# Fitting a minibinder to the helix and strand edge of a Roadblock/LC7/MglB protein

The binder covers a largely hydrophobic helix face, the loop that follows it, and the edge of a β-strand. This surface belongs to a putative regulator of Ras-like GTPase activity (Roadblock/LC7/MglB family) from Rhodanobacteraceae.

Target sequence: MHDSNITTTSANKEMAELRVICDRELAELSQNYPEISLAVVASADARLISFKSAITRDGNRLAAMTGALLGLCESMARELSAGACRSTIVSMDDYTCIIVHIEGPQYPLVLAIGVDHSIMLALSRRVALDLATRISSRMYGSS

Starting binder, 72 residues: DELMARRIRRATRRGFRENKVLREDFGTTLEDITVTIRGFLITVVYRLRDAQGRPFTVESTLPNMEAIRAAQ

The two are predicted to dock like this:
Amino acid sequence: MHDSNITTTSANKEMAELRVICDRELAELSQNYPEISLAVVASADARLISFKSAITRDGNRLAAMTGALLGLCESMARELSAGACRSTIVSMDDYTCIIVHIEGPQYPLVLAIGVDHSIMLALSRRVALDLATRISSRMYGSS
Amino acid sequence: DELMARRIRRATRRGFRENKVLREDFGTTLEDITVTIRGFLITVVYRLRDAQGRPFTVESTLPNMEAIRAAQ
């Protein structure tokens, strides 16, 4: 237990930096795309990193749902020896959620954005993928 | 293509059975799986119901590695 303390302290600093980056990126997303009413960044084990919502939402429950849905799709991709799941789209009567990976060297992260039907699906997917790339680059690029 | 689609449906049912969070914590049920194989992409659509019985769909897109390798 004590031998992992050094790694845990470094992971805590990295997580704090990640949270700052994600909070900033989600704030910019909201400014640039007010149609996106929900955004969540979570770890693959469903720990909430950051979220922003135009309505009151339970961020921890959203993170858990996002992780579970992505896990379902990744299980299928793994069984088929396919490449990584490119994207996952959750469609409800009047709402759509786009779930994508945020690439990282140590642990996988996921991004989910929620939109109503006022924005084209292809644009929403592009926005999610570009945001995931920016977060990955800022966290693991030049620093 | 039909053999690939059957494999995908089987893998998906297994993955759903193993997803305790969706089944137990969110009360999600799986009703149907549709597989579409077109060119270099495979699209899998899951038809699900939430804990209140409301339907929702999940659509995942994967590369069709068999077609990609054959084109090279």

The binder's first helix lies along the target helix spanning R61 to L80, while its third strand pairs with the target strand from R86 to S91. Every structure and effect described here is computed rather than measured. Each variant is made from the best design so far and compared with it.

## The first helix and the sheet

Q: Should I expect T12K to boost binding?

A: Yes, a large boost is predicted. In the binder's first helix, threonine only grazes target L72 and M76, and lysine only grazes M76, so direct contacts do not explain it. The helix may settle differently: binder R10 gains a salt bridge to target E79, and binder A11 and I33 meet M76, while binder I8, F16 and N19 lose contacts. T12K is carried forward.

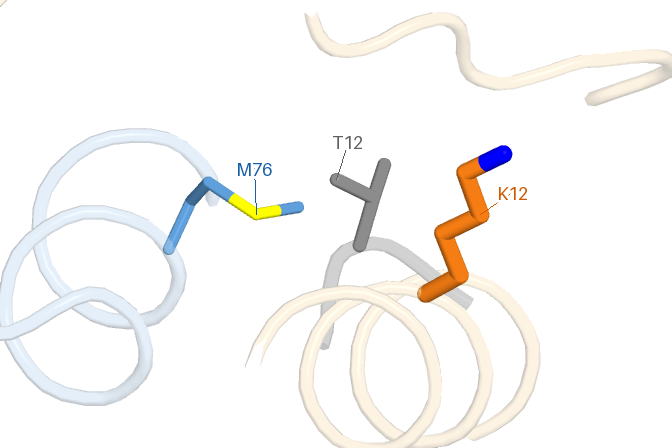
T12K beside target M76, with the old side chain gray, the new one orange and target residues blue. Dashes in these pictures mark polar contacts in a single prediction; the description keeps to bonds found in a majority of the models.

Q: Weaker or stronger: the binder with T57S?

A: Neither, by prediction. This third-strand position makes a backbone hydrogen bond to target S91 with either side chain, which suggests that threonine's extra methyl group adds little. The swap is not kept.

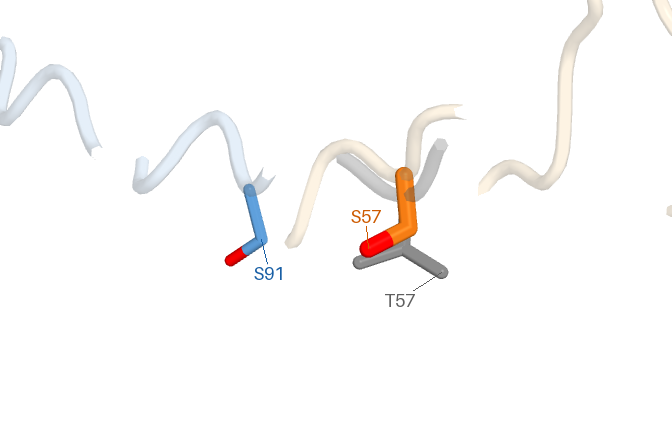
T57S next to target S91.

Q: Is binding lost with L22Y+E59I?

A: Yes, predicted binding declines sharply. First-helix L22 rests against target A68 and L69. Tyrosine trades L69 for L72 and hydrogen-bonds to the A68 backbone, while binder V21 leaves A68 and binder F26 shifts from target R61 to A68. Third-strand position 59 keeps its backbone bond to target I89. The bulky ring may displace its neighbors, but this variant alone cannot separate the swaps. Both are dropped.

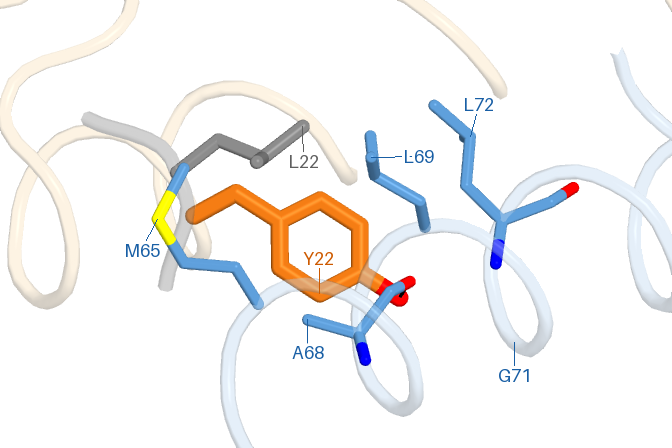
L22Y among target M65, A68, L69, G71 and L72.

Q: If V44I were made, would you call the result a stronger or weaker binder?

A: Neither; modelled binding is comparable to before. Both side chains reach from the second strand to target M76, so there seems to be room for the extra carbon. Binder R14 and E18 pick up target S75 and binder A11 loses M76, with no net benefit. V44 stays.

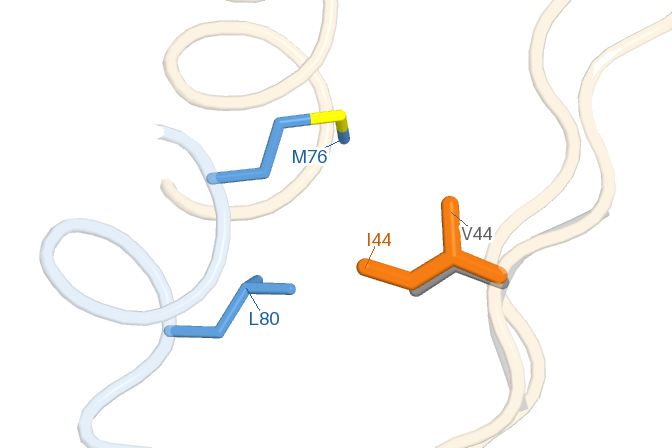
V44I with target M76 and L80.

## The strand edge and the loop before it

Q: Is the I42T+L62A variant predicted to bind the target more strongly?

A: No, it appears comparable. Shortening third-strand L62 gives up target A77 and A82, leaving C85. On the second strand, threonine settles against A82, which I42 only brushes, and elsewhere binder V35 reaches target L80. These gains may offset the losses. Neither swap is kept.

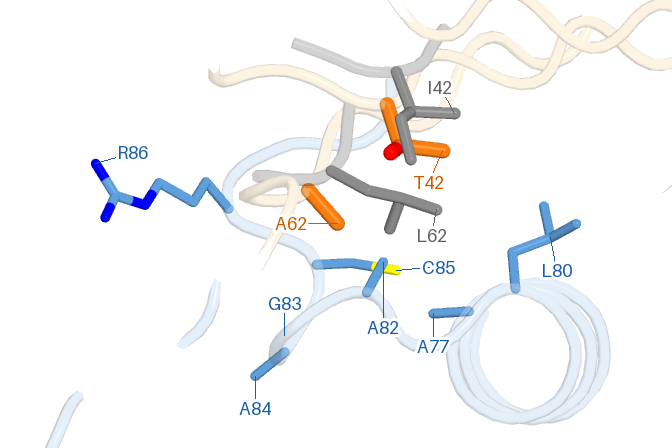
I42T+L62A near target A77, L80, A82 and C85.

Q: Quick sanity check on E59I: gain, loss, or wash?

A: A predicted wash. The backbone hydrogen bond to target I89 persists and isoleucine adds no contact, so E59 stays. Because this swap is harmless alone, L22Y is the likely cause of the steep decline with L22Y+E59I.

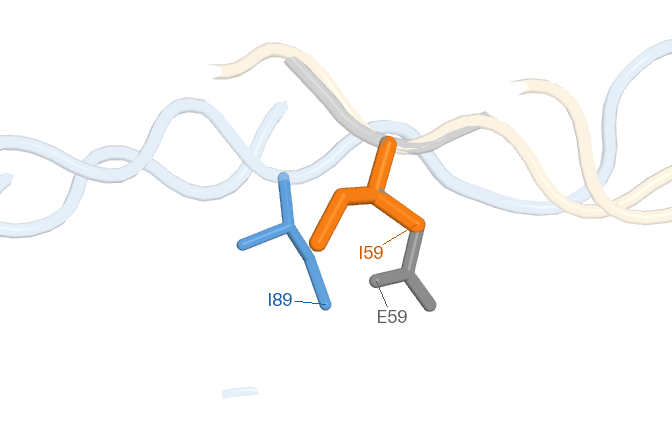
E59I opposite target I89.

Q: Should I expect E59Y to boost binding?

A: No, expect no change. Tyrosine retains the backbone bond to target I89 and also lays its ring against I89 and S91. Charged, aliphatic and aromatic residues fare alike here, suggesting that the position works mainly through its backbone. E59 stays again.

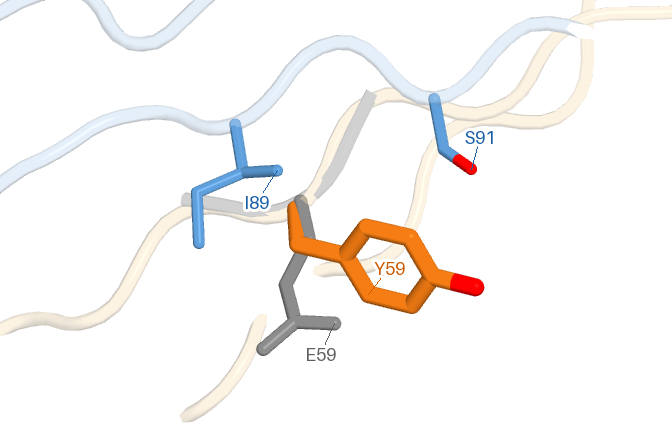
E59Y alongside target I89 and S91.

## Along the target helix and into its loop

Q: Weaker or stronger: the binder with F26D+S60T?

A: Much weaker, by prediction. Before the swaps, first-helix F26 covers target R61, A64 and M65, while third-strand S60 touches target C73 and hydrogen-bonds to T88. The variant cannot be placed reliably on the target, so its contacts are unknown. A charge replacing a ring on a mostly nonpolar patch could be costly, as could crowding from threonine's methyl group. Both swaps are discarded.

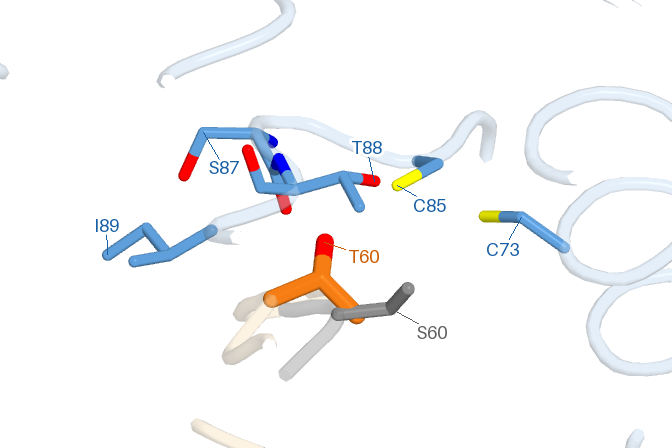
S60T, laid onto the earlier design's pose, near target C73, C85, S87, T88 and I89.

Q: Is binding lost with T28I+P63E?

A: No, it is predicted to be preserved. Binder loop position 28 only skims target M65 with either residue. At the end of the third strand, glutamate keeps the backbone bond to target G83 and exchanges proline's packing there for a salt bridge to R86. The trade appears even, and the variant is set aside.

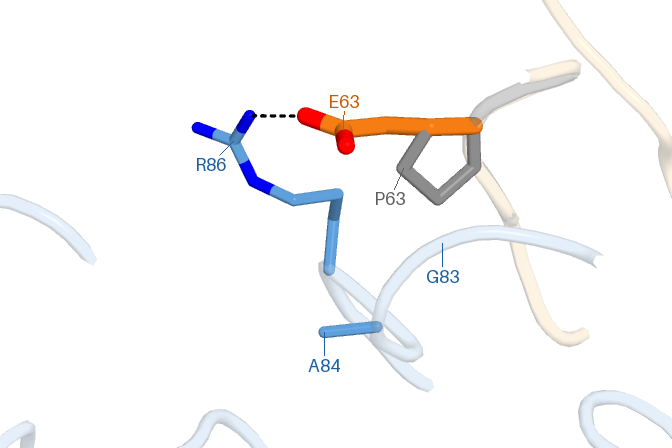
P63E with target G83, A84 and R86.

Q: If L62F+P63D were made, would you call the result a stronger or weaker binder?

A: Stronger, as modelled. Phenylalanine holds leucine's contacts with target A77, A82 and C85 and extends to C73, plausibly filling the space between helix and loop more fully. Aspartate keeps the backbone bond to target G83 and forms a salt bridge with R86. A similar bridge brings no gain in T28I+P63E, which hints at the ring, though neither swap is isolated here. Both are carried forward.

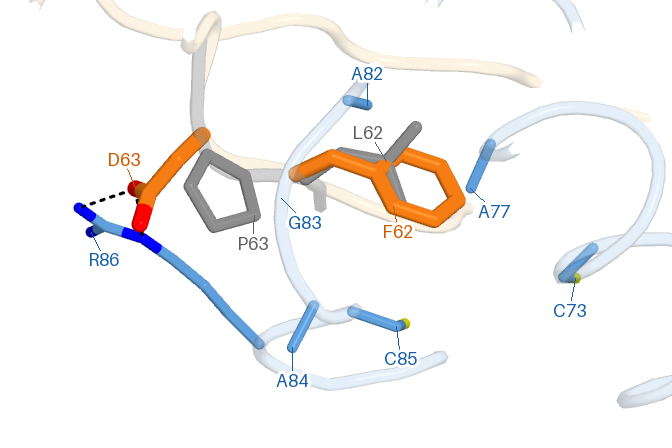
L62F+P63D among target C73, A77, A82, G83, C85 and R86.

Q: Is the Y46L variant predicted to bind the target more strongly?

A: Yes, it appears to bind more strongly. Second-strand Y46 contacts target L72 and C73 and hydrogen-bonds to the L72 backbone. Leucine gives up that bond and sits against C73 and M76, while binder F62 gains target E74 and binder I42 gains A82. A compact nonpolar side chain may let the sheet fit this hydrophobic face better. Y46L joins the best design so far.

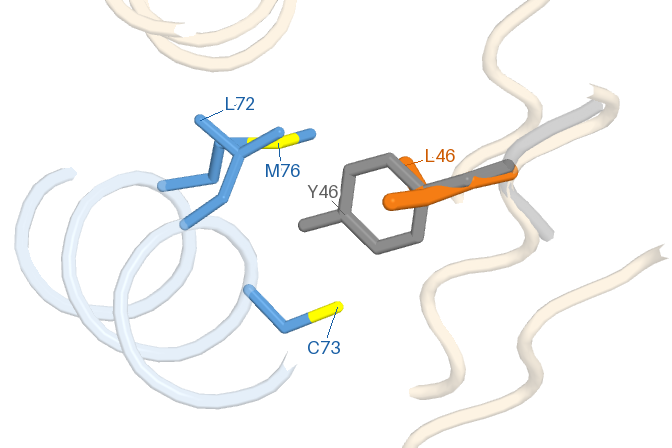
Y46L facing target L72, C73 and M76.

Q: Quick sanity check on D1S+T28I+V45T: gain, loss, or wash?

A: A predicted gain. Loop residue I28 now leans on target M65, a good nonpolar partner that threonine hardly reaches. Binder positions 1, at the chain's start, and 45, in the second strand, have no lasting target contact before or after. Since T28I brings no gain alongside P63E in an earlier design, the contacts do not settle which swap helps. All three are carried forward.

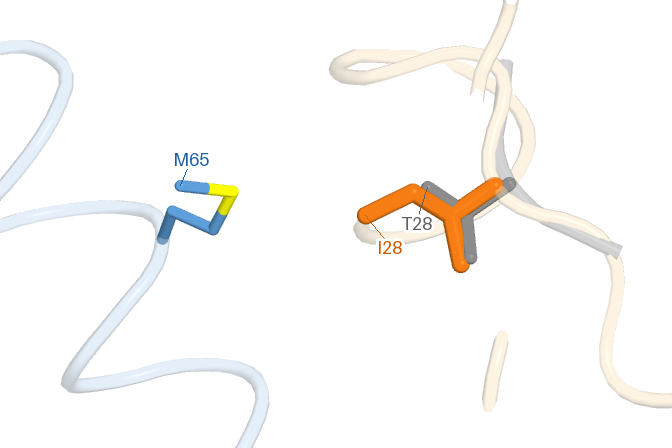
T28I beside target M65.

Q: Should I expect G15M+L22V+F26L to boost binding?

A: No, expect a decline. All three lie in the first helix. Methionine engages target L72 and M76, which glycine scarcely meets. Valine loses leucine's hold on target A68 and L69 and touches L72 instead, while leucine at 26 keeps target R61 and M65 but loses A64. The smaller residues may cover this patch poorly, or methionine may push the helices apart. None is kept.

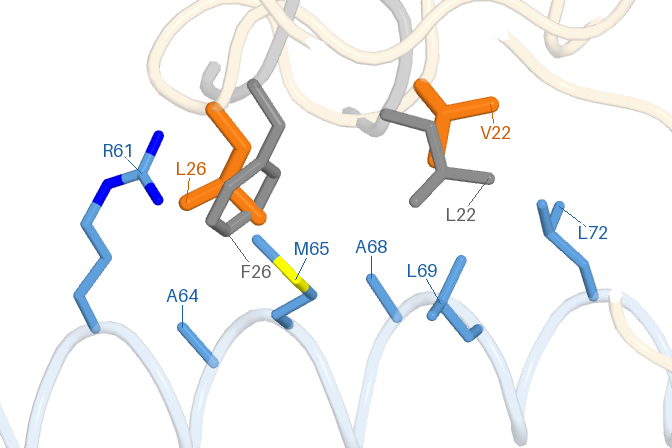
L22V+F26L along target R61, A64, M65, A68, L69 and L72.

## Between the target helix and strand

Q: Weaker or stronger: the binder with V58I+E66S?

A: Weaker, by prediction. Third-strand position 58 touches target L69 and V90 with either residue, so the extra carbon finds no new partner and may crowd the site. In the second helix, serine largely gives up glutamate's contact with target S81. Either change could be responsible, and both are dropped.

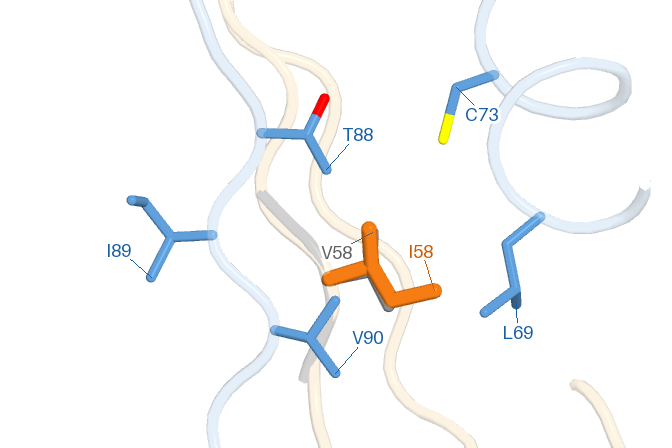
V58I near target L69, C73, T88, I89 and V90.

Q: Is binding lost with F62I?

A: Yes, predicted binding declines. Isoleucine retains target A77 and C85 and adds G83, but loses C73, E74 and A82. Binder I42, L46 and V58 also lose contacts. This single swap shows that position 62 matters, probably because the ring reaches the target helix in a way that a shorter, β-branched side chain cannot. F62 stays.

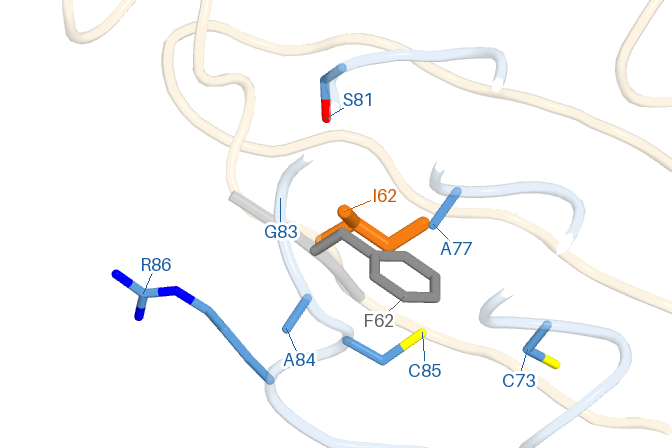
F62I among target C73, A77, G83 and C85.

Q: If L46I+F62L+D63P were made, would you call the result a stronger or weaker binder?

A: Weaker, as modelled. Returning binder positions 62 and 63 to their starting residues removes the ring's contacts with target C73 and E74, the salt bridge to R86 and a backbone bond to A84. Isoleucine at 46 keeps target M76 but moves from C73 to L72. Thinner packing around C73 is a plausible cause, though the swaps' shares are unknown. The variant is set aside.

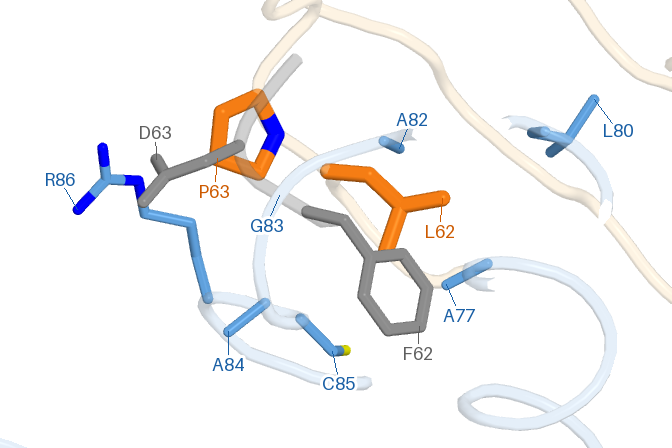
F62L+D63P with target A77, A82, G83, A84, C85 and R86.

## The surface around target E79

Q: Is the R7N+A11F variant predicted to bind the target more strongly?

A: No, it appears to bind far more weakly. First-helix A11 nestles against target M76, E79 and L80, whereas phenylalanine lies over L72, S75 and M76. Asparagine at 7 bonds to the backbone of E79, a residue arginine only brushes. Binder R14 loses its packing against S75 and E79, and binder E18 its hydrogen bond to S75. The ring may wedge the helix out of position, although it is not tested alone. Neither swap is kept.

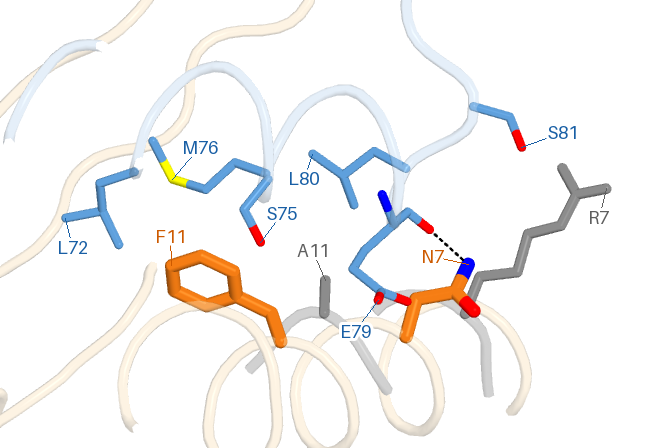
R7N+A11F along target L72, S75, M76, E79 and L80.

Q: Quick sanity check on R10E: gain, loss, or wash?

A: A large predicted loss. First-helix R10 lies against target E79 and forms a salt bridge with it, while glutamate makes no lasting target contact. Reversing the charge probably turns attraction into repulsion. R10 stays.

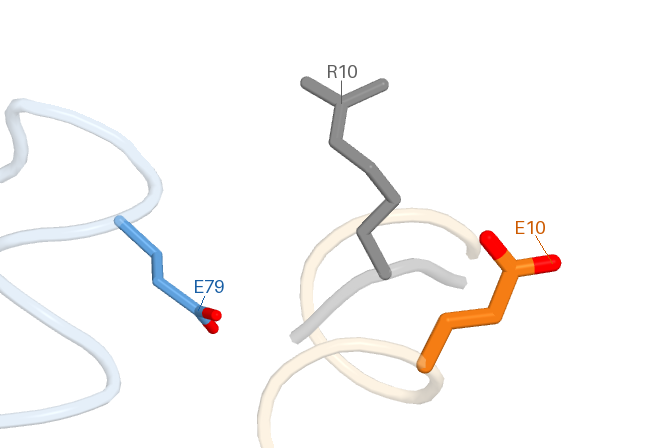
R10E opposite target E79.

## The whole interface

The best design overall carries D1S+T12K+T28I+V45T+Y46L+L62F+P63D and is predicted to bind far better than the starting binder.

Final sequence: SELMARRIRRAKRRGFRENKVLREDFGITLEDITVTIRGFLITVTLRLRDAQGRPFTVESTFDNMEAIRAAQ

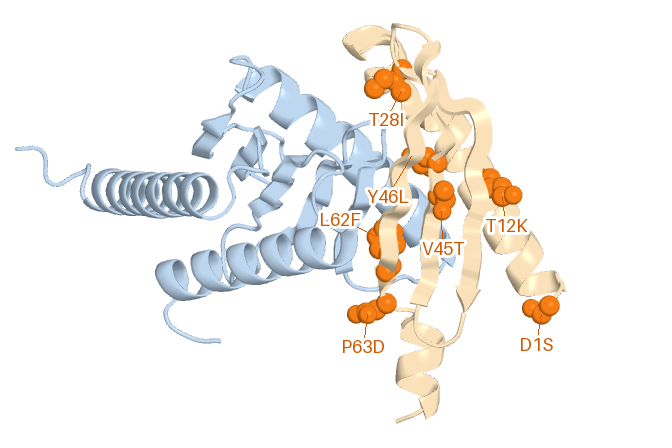
The final complex, with the target pale blue, the binder pale orange and the side chains that differ from the start as orange spheres.

Along the target helix, the predictions favor positive charge near E79, supplied by binder R10 and R14, and hydrophobic cover for the stretch from R61 to L69, supplied by binder L22, F26 and I28. They strongly favor lysine over threonine at binder position 12, despite its minimal contact. A small residue at 11 also looks preferable, though that evidence comes from a paired swap.

In the binder's sheet, they favor leucine at 46 against target C73 and M76, and phenylalanine at 62 between the target's helix and loop. Binder D63 complements target R86, but its own contribution is untested. Backbone pairing holds the strand edge, where the side chains tried at binder positions 57 and 59 make little difference.

The predictions argue most directly against an acid at binder position 10, isoleucine at 62 and, by inference, tyrosine at 22. Combined swaps also advise caution about bulk at 11, smaller residues at 22 and 26, a charge at 26, and V58I together with E66S.